# Fitting a nanobody to a cupin surface

How does a binder grip a surface where acidic and basic side chains mingle with histidines and small nonpolar patches? Polar groups give up water when they are covered and need suitable partners in return, while nonpolar groups need a close fit. This site, made largely of loops on the Cupin 2 conserved barrel domain protein from Dethiosulfovibrio, poses both problems. Every structure and binding outcome here comes from computation rather than experiment.

Target sequence: MKDLFVDYSGVRPRLDNGDMVQKVLARGGKLMLAETAFPKKGAVLPDHSHDHEQVTYMVKGRLLFSVEGVRREIGPGDSVYIPANAVHGARVLEDGTVAVDAFTPQREDFLE

Starting nanobody: EVQLVESGGGLVQAGGSLRLSCVASGITIRGRPLAWYRQPPGNERDWVATITRKNIRYADSVKGRFTVSRDNAKNTLYLQMNSLEPEDTATYYCWDQAYRIWGQGTLVTVSS

Here is the predicted structure of the unmutated complex.
Amino acid sequence: MKDLFVDYSGVRPRLDNGDMVQKVLARGGKLMLAETAFPKKGAVLPDHSHDHEQVTYMVKGRLLFSVEGVRREIGPGDSVYIPANAVHGARVLEDGTVAVDAFTPQREDFLE
Amino acid sequence: EVQLVESGGGLVQAGGSLRLSCVASGITIRGRPLAWYRQPPGNERDWVATITRKNIRYADSVKGRFTVSRDNAKNTLYLQMNSLEPEDTATYYCWDQAYRIWGQGTLVTVSS
Repeated sequence: MKDLFVDYSGVRPRLDNGDMVQKVLARGGKLMLAETAFPKKGAVLPDHSHDHEQVTYMVKGRLLFSVEGVRREIGPGDSVYIPANAVHGARVLEDGTVAVDAFTPQREDFLE
Repeated sequence: EVQLVESGGGLVQAGGSLRLSCVASGITIRGRPLAWYRQPPGNERDWVATITRKNIRYADSVKGRFTVSRDNAKNTLYLQMNSLEPEDTATYYCWDQAYRIWGQGTLVTVSS
């Protein structure tokens, strides 16, 4: 089975819990791309950390994003670098907010 | 179904110690990003500590007094709390980052 090209219409959520819908997109080697959609304003992504480096890109909507205590609102087109093990979190400021995350190495905990 | 169940809370005098447990089912905790949070009465839920495959991070307020560990054979996350202070009074929750799942919590009350 080829995993080079990912047809979005065929991707099922790895997580769908009412506050967020997360889909693993293209991945391989040391890289993973994941999309997270937040249907409702007010959802909170608690402060957390992981060994993976992360870059977040905002597709639409708005987050109040924090990294190691530095908080910024980010909207469409903005991006954020999260160093390995940096504490980060977010609050959803608009309904229908969508972000894409790139991780290195792959989030193997997303693949169970 | 993924579940996290905390236990070990109770009443303790200031200066005392407690060890909290969080037993996981439906996931294998080995190498997963897991965390402890606490919610003091009437307040928001605060991050306490995170354990990843490679690292452990603590909130400044507990550093040096609290220790996180995991026992992969028992599929259990621990929080050892020493030198407890009345401000440590809270309901303590464990959290699985990948599935965004909380336990039901265990109450710790520290009396002066």

Residues are numbered sequentially along each chain, not by an antibody scheme. All mutations are in the nanobody, whose binding loops are CDR1, CDR2 and CDR3. Each mutant is built on and compared with the reference, the best design so far.

## Arg53→Val

Arg53 in CDR2 hydrogen-bonds through its backbone to target Asp51. Would the valine mutant bind better or worse than the reference?

Worse, by prediction. The backbone bond survives, so direct contacts do not explain the loss. Arginine's charge may suit this acidic neighborhood.

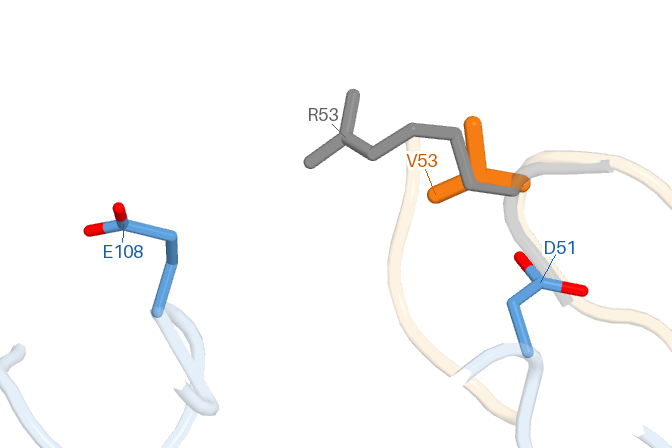
Arg53→Val near target Asp51 and Glu108, with the old side chain gray, the new one orange and target residues blue. Dashes in these pictures mark polar contacts in a single prediction; the description keeps to bonds found in a majority of the models.

## Gln97→Trp

Gln97 in CDR3 rests against target His48 and hydrogen-bonds to target Arg107 and the Ser49 backbone. How would tryptophan change engagement?

It greatly weakens predicted engagement, and no reliable bound arrangement emerges. The double ring is probably too bulky for this space.

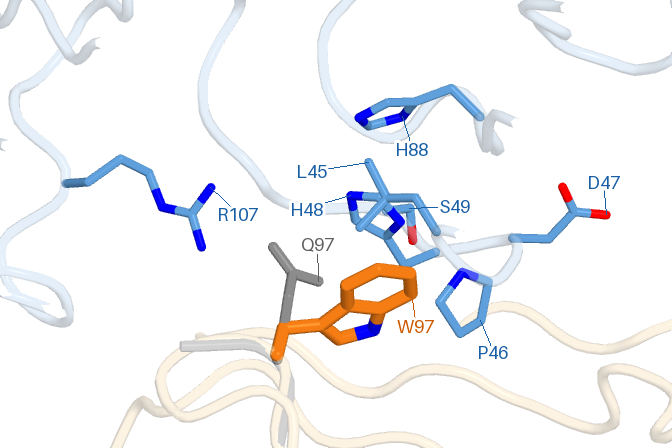
Gln97→Trp laid onto the earlier design's pose, near target His48, Ser49 and Arg107.

## Gln97→Glu

Does glutamate undermine what Gln97 already does against target His48, Ser49 and Arg107?

No, it is predicted to build on it, and this mutant becomes the reference. Glu97 gives up the Ser49 bond, but packs against and hydrogen-bonds to His48 and forms a salt bridge with Arg107. Binder Pro33 and Thr52 also gain packing against target His50 and Asp51, respectively. The benefit may come from the closer fit as much as the charge.

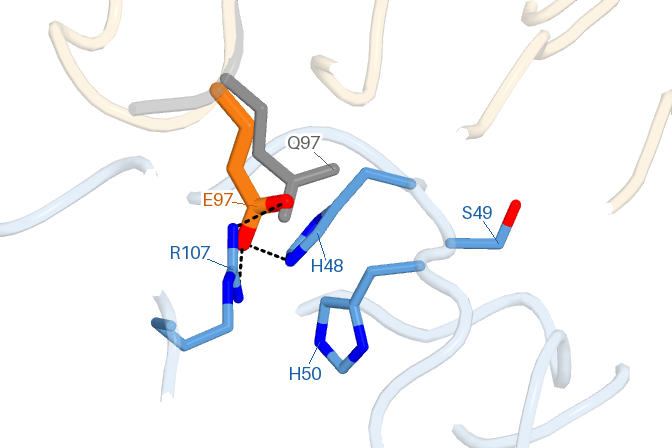
Gln97→Glu with target His48, Ser49, His50 and Arg107.

## Thr28→Asn

Thr28 in CDR1 has no lasting contact with the target. Would the asparagine mutant bind better or worse?

Neither; predicted binding is about the same. Asn28 also finds no steady partner, which likely explains the indifference. Thr28 stays.

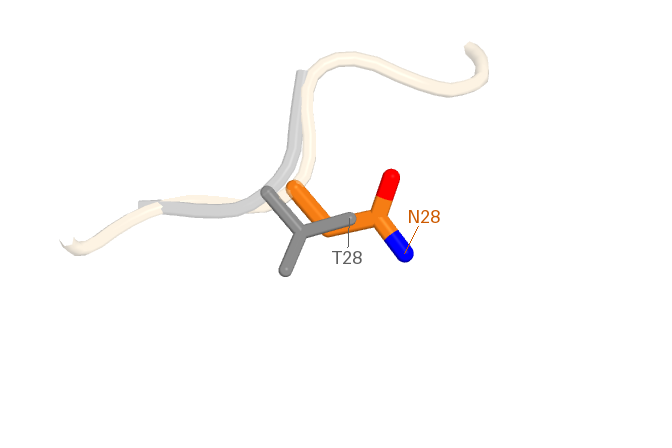
Thr28→Asn, with no target residue close enough to draw.

## Pro33→Lys

Pro33 in CDR1 lies against target His50. How would lysine change engagement?

Computed engagement falls sharply, and the complex cannot be modelled with confidence. A long, positive side chain may be hard to accommodate near target His50 and Arg107.

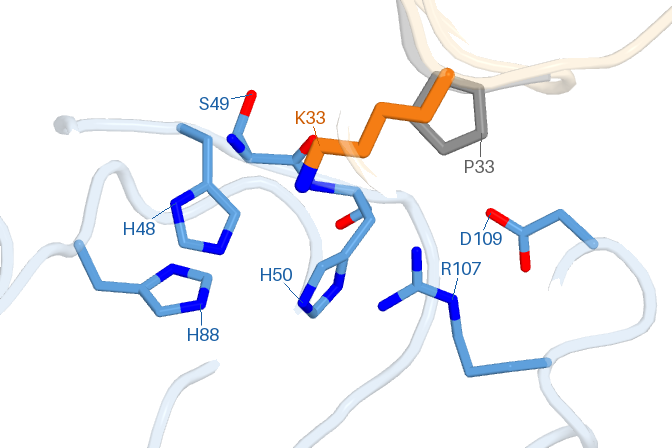
Pro33→Lys laid onto the earlier design's pose, near target His50, Arg107 and Asp109.

## Pro33→Ile

Does isoleucine undermine what Pro33 achieves against target His50?

No, predicted binding improves, and Ile33 joins Glu97 in the reference. It keeps the His50 contact, plausibly offering the ring a better nonpolar surface. Shifts elsewhere may also matter: binder Trp47 gains packing with target Asp47, binder Ala98 loses it with target Phe110, and binder Glu97 approaches the like charge of target Asp109.

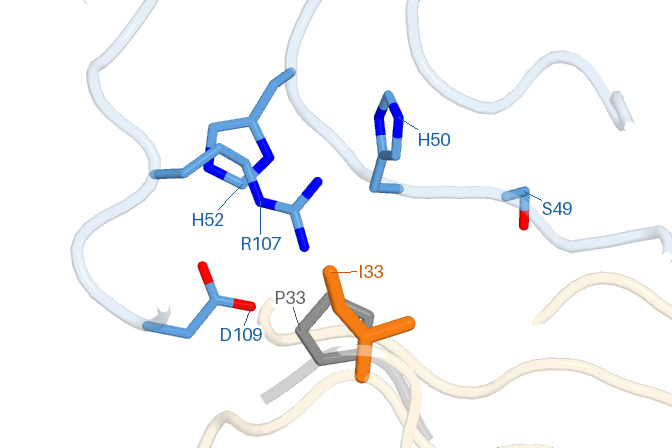
Pro33→Ile with target Ser49, His50 and His52.

## Glu97→Trp

Glu97 engages target His48 and Arg107 while sitting close to target Asp109. Would the tryptophan mutant bind better or worse?

Far worse, the prediction says, with no dependable placement on the target. Tryptophan fares badly in place of either glutamine or glutamate, which points to its size.

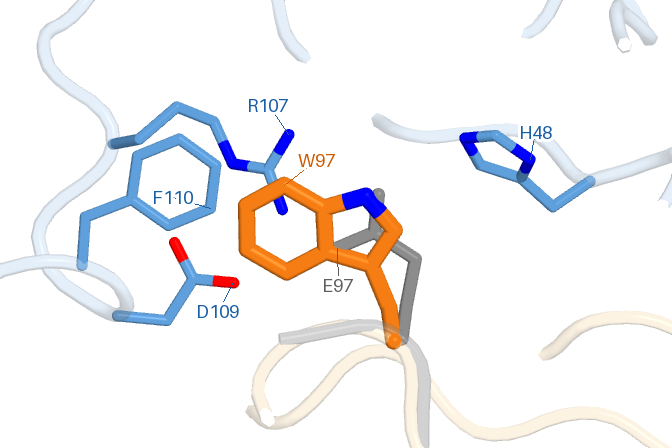
Glu97→Trp laid onto the earlier design's pose, near target His48, Arg107, Asp109 and Phe110.

## Arg100→Tyr

Arg100 in CDR3 lies against target Leu15 and Met20. How would tyrosine change engagement?

It weakens modelled engagement. On the target, Tyr100 keeps Met20 but trades Leu15 for Leu45 and Pro46, and binder Glu97 is no longer close to target Asp109. These contacts do not clearly explain the loss, though a flexible chain may follow this patch better than a rigid ring.

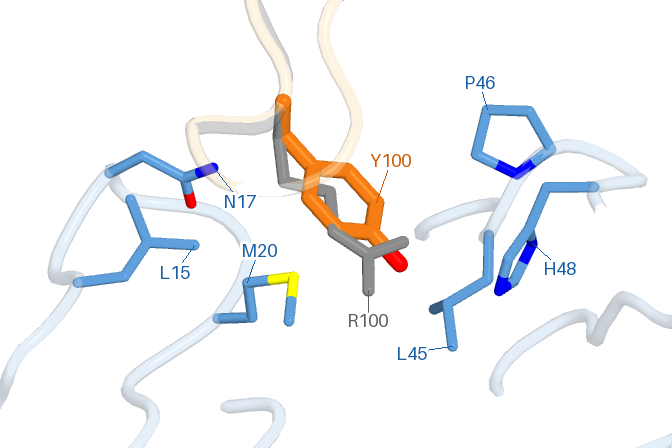
Arg100→Tyr with target Leu15, Met20, Leu45 and Pro46.

## Thr52→Asn

Thr52 in CDR2 nestles against target His50 and Asp51 and hydrogen-bonds to the latter. Does asparagine undermine this arrangement?

Yes, predicted binding declines. Asn52 keeps the His50 contact and bonds to both Asp51 and target Asn85, but loses its packing against Asp51. The added hydrogen bond apparently cannot replace threonine's compact fit.

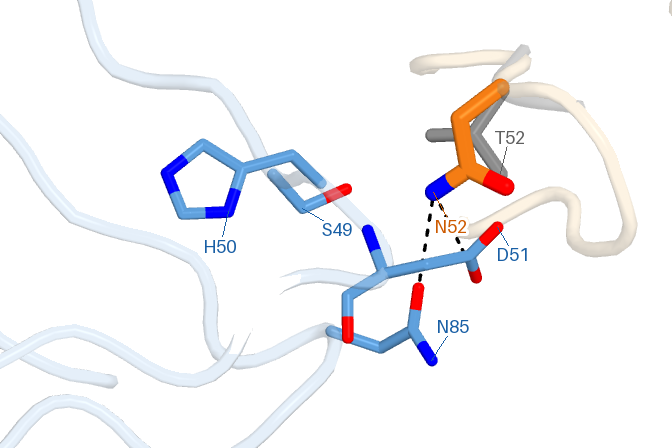
Thr52→Asn with target His50, Asp51 and Asn85.

## Thr52→Val

Valine keeps the shape that Thr52 presents to target His50 and Asp51, with a methyl replacing the hydroxyl. Would this mutant bind better or worse?

It is predicted to bind far worse, and its position on the target becomes uncertain. Since shape barely changes, the likely cause is the loss of the hydroxyl as a partner for Asp51.

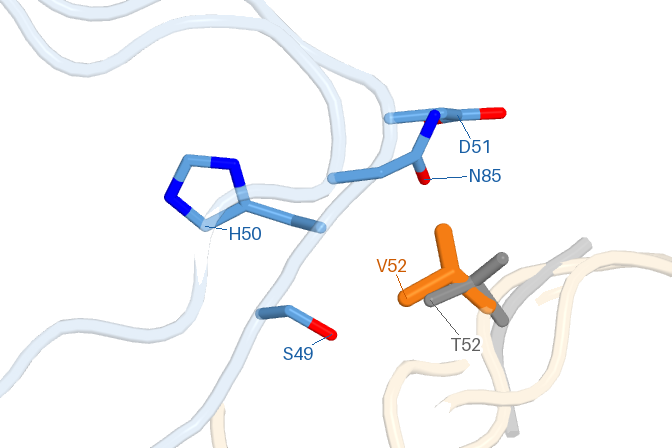
Thr52→Val with target Ser49, His50, Asp51 and Asn85.

## Glu97→Leu

Glu97 packs against and bonds to target His48, pairs with target Arg107 and lies near target Asp109. How would leucine change engagement?

It leaves predicted engagement about unchanged, so Glu97 stays. Leu97 retains only the His48 packing, suggesting that the salt bridge is dispensable. Avoiding repulsion from Asp109 and the cost of burying a charge may offset the lost bonds.

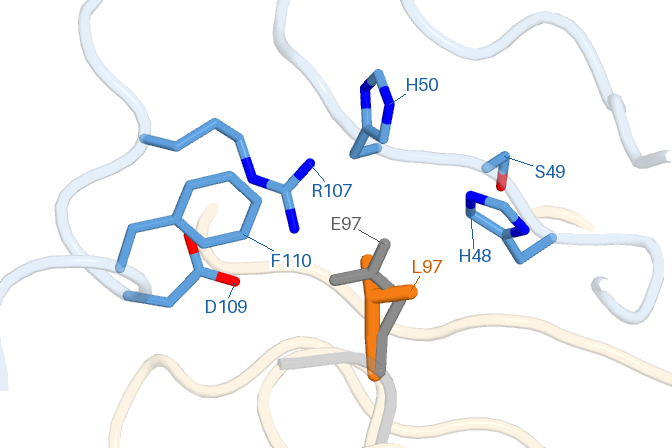
Glu97→Leu with target His48, Arg107 and Asp109.

## Thr50→Ser

Thr50 in CDR2 sits against target Ser49. Does serine undermine the reference's fit?

No, it keeps pace in the prediction, though it is not carried forward. Ser50 only grazes target His48 and Ser49, while binder Arg32 gains a salt bridge to target Glu112. Threonine's methyl seems to matter little, unless that bridge compensates.

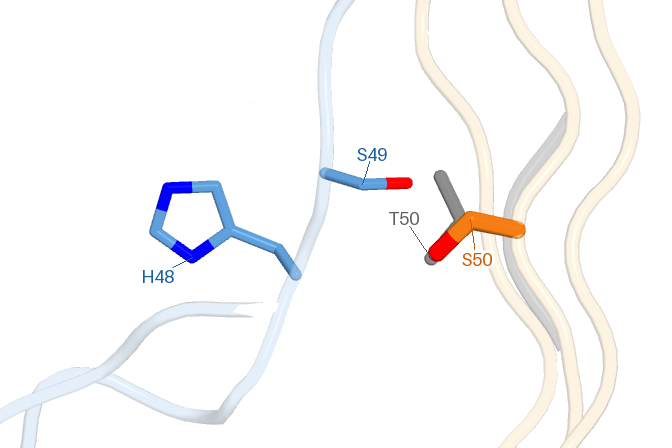
Thr50→Ser with target His48 and Ser49.

## Thr52→Arg

Thr52 touches target His50 and hydrogen-bonds to the target's acidic Asp51. Would the arginine mutant bind better or worse?

Far worse, as modelled. Arg52 forms a salt bridge with Asp51 and packs against it and target His52. However, binder Lys54 loses its backbone bond and packing with Asp51, and binder Asn55 leaves target Asn85. The long side chain probably makes its ion pair by displacing the surrounding loop.

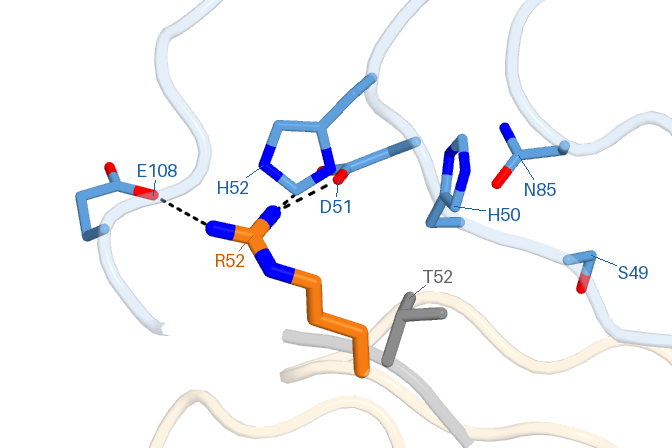
Thr52→Arg with target His50, Asp51, His52 and Asn85.

## Arg57→Gln

Arg57 in CDR2 forms a salt bridge with target Glu68 and bonds to the backbone of target Asn85. How would glutamine change engagement?

It weakens predicted engagement. Gln57 keeps the backbone bond, packs against Asn85 and bonds to target Ser49. Binder Asn55 gains a bond to Asn85, while binder Trp47 loses its packing with target Asp47. The new neutral contacts seem a poor exchange for the salt bridge.

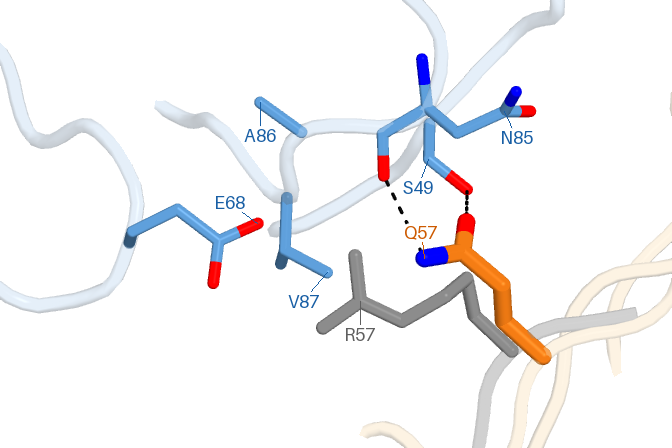
Arg57→Gln with target Ser49, Glu68 and Asn85.

## Thr50→His

Does histidine undermine what binder Thr50 does against target Ser49?

Yes, predicted binding drops steeply. The histidine still touches Ser49, but binder Trp47 no longer rests against target Asp47. Crowding by the ring is plausible, although the contacts change little for so large an effect.

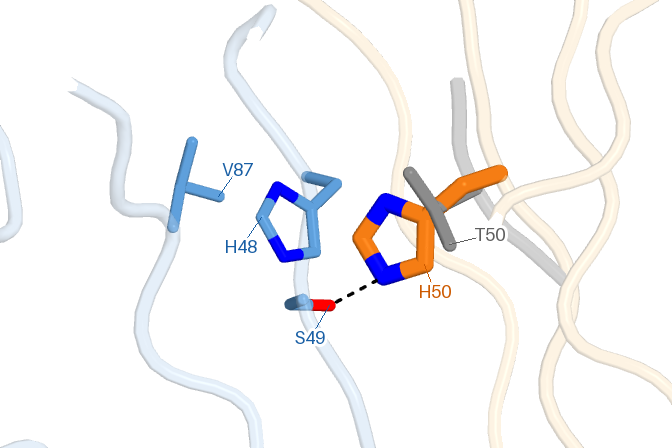
Thr50→His with target His48, Ser49 and Val87.

## Asn55→Gln

Asn55 in CDR2 leans on target Asn85. Would the glutamine mutant, one carbon longer, bind better or worse?

Worse, according to the model. Gln55 keeps the packing and adds a hydrogen bond to Asn85. Binder Arg57 also packs there, and binder Arg32 pairs with target Glu112. These gains leave the decline unexplained and show why added contacts alone are an unreliable guide.

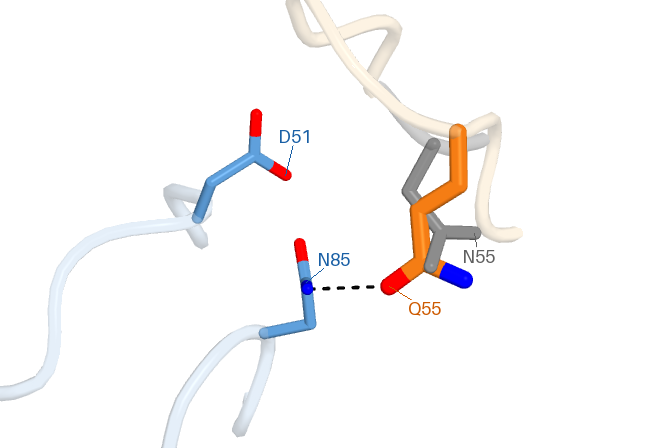
Asn55→Gln with target Asp51 and Asn85.

## Ala98→Lys

Ala98 in CDR3 bonds through its backbone to target Arg14 and touches target Asp109. How would lysine change engagement?

It strengthens predicted engagement, and Lys98 enters the reference. It keeps both contacts, adding a hydrogen bond to the Asp109 backbone and a salt bridge with target Glu112. Reaching this acidic patch likely outweighs the accompanying losses: binder Glu97's bond to target His48 and binder Arg100's packing with target Leu15.

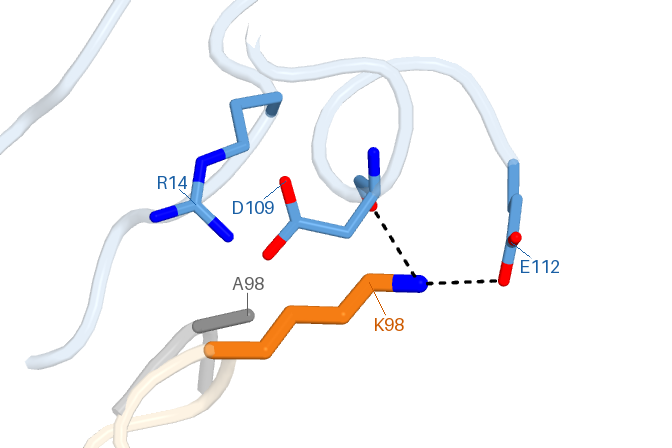
Ala98→Lys with target Arg14, Asp109 and Glu112.

## Thr50→His alongside Lys98

Binder Thr50 still rests against target Ser49. Does histidine here undermine the updated reference?

Yes, computed binding is again far worse. The Ser49 contact persists, so the contacts offer no explanation. The repeat in a different background suggests a local shortage of room.

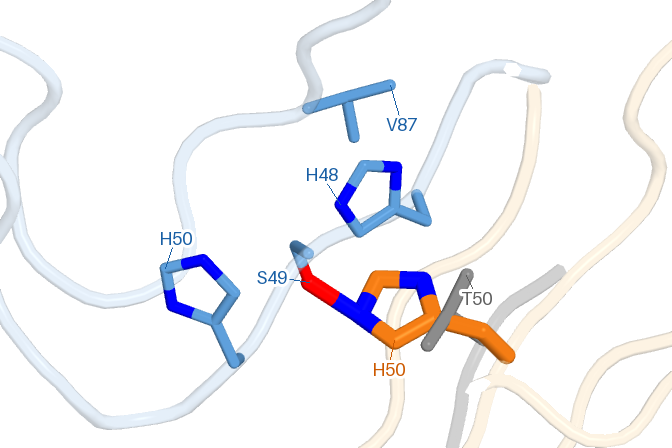
Thr50→His with target His48, Ser49, His50 and Val87.

## Tyr99→Phe

Tyr99 in CDR3 only brushes target Leu15 and Asn17. Would the phenylalanine mutant bind better or worse?

Neither; it is expected to bind about as well. Phe99 makes the same faint contacts, so the hydroxyl probably contributes little. Tyr99 stays.

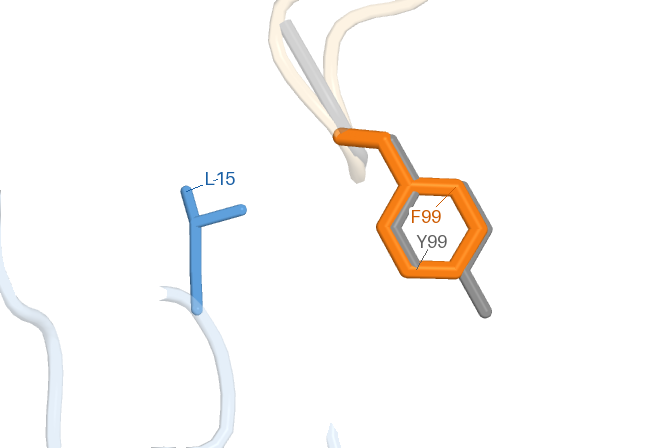
Tyr99→Phe with target Leu15.

## What does this target want from a binder?

The best design overall carries Pro33→Ile, Gln97→Glu and Ala98→Lys. It is predicted to bind far better than the start, with a confidently modelled interface.

Final sequence: EVQLVESGGGLVQAGGSLRLSCVASGITIRGRILAWYRQPPGNERDWVATITRKNIRYADSVKGRFTVSRDNAKNTLYLQMNSLEPEDTATYYCWDEKYRIWGQGTLVTVSS

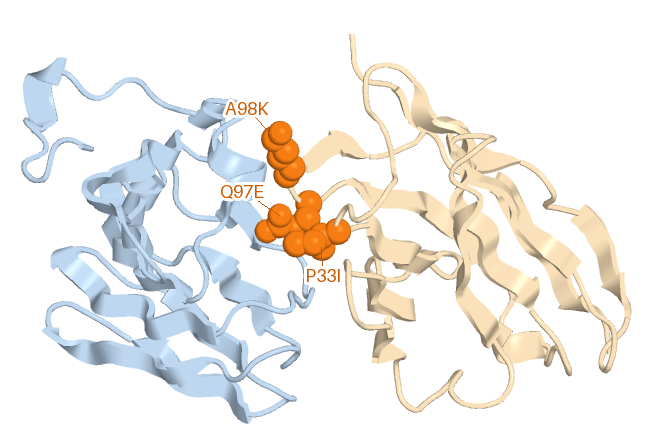
The whole final complex, with the target pale blue, the binder pale orange and the side chains of Ile33, Glu97 and Lys98 as orange spheres.

The predictions favor modestly sized side chains along the target's His48 to Asp51 loop. On the binder, that means nonpolar isoleucine at 33, small threonine or serine at 50, and threonine with its hydroxyl at 52. Position 97 takes glutamate or leucine, both of which pack against target His48.

Around this loop, they favor long, positive side chains that reach acids: binder Arg57 for target Glu68, and binder Lys98 for target Glu112. Binder Arg53, Asn55 and Arg100 are preferred to the replacements tried. The framework's Tyr37, Trp47 and Trp102, with Trp95 in CDR3, cover target Pro46 to His48 and Val87, although no mutant tests them.

The predictions argue most strongly against lysine at binder position 33, histidine at 50, valine or arginine at 52, and tryptophan at 97. They favor preserving the snug fit around the target's histidine loop over adding a bond that disturbs it.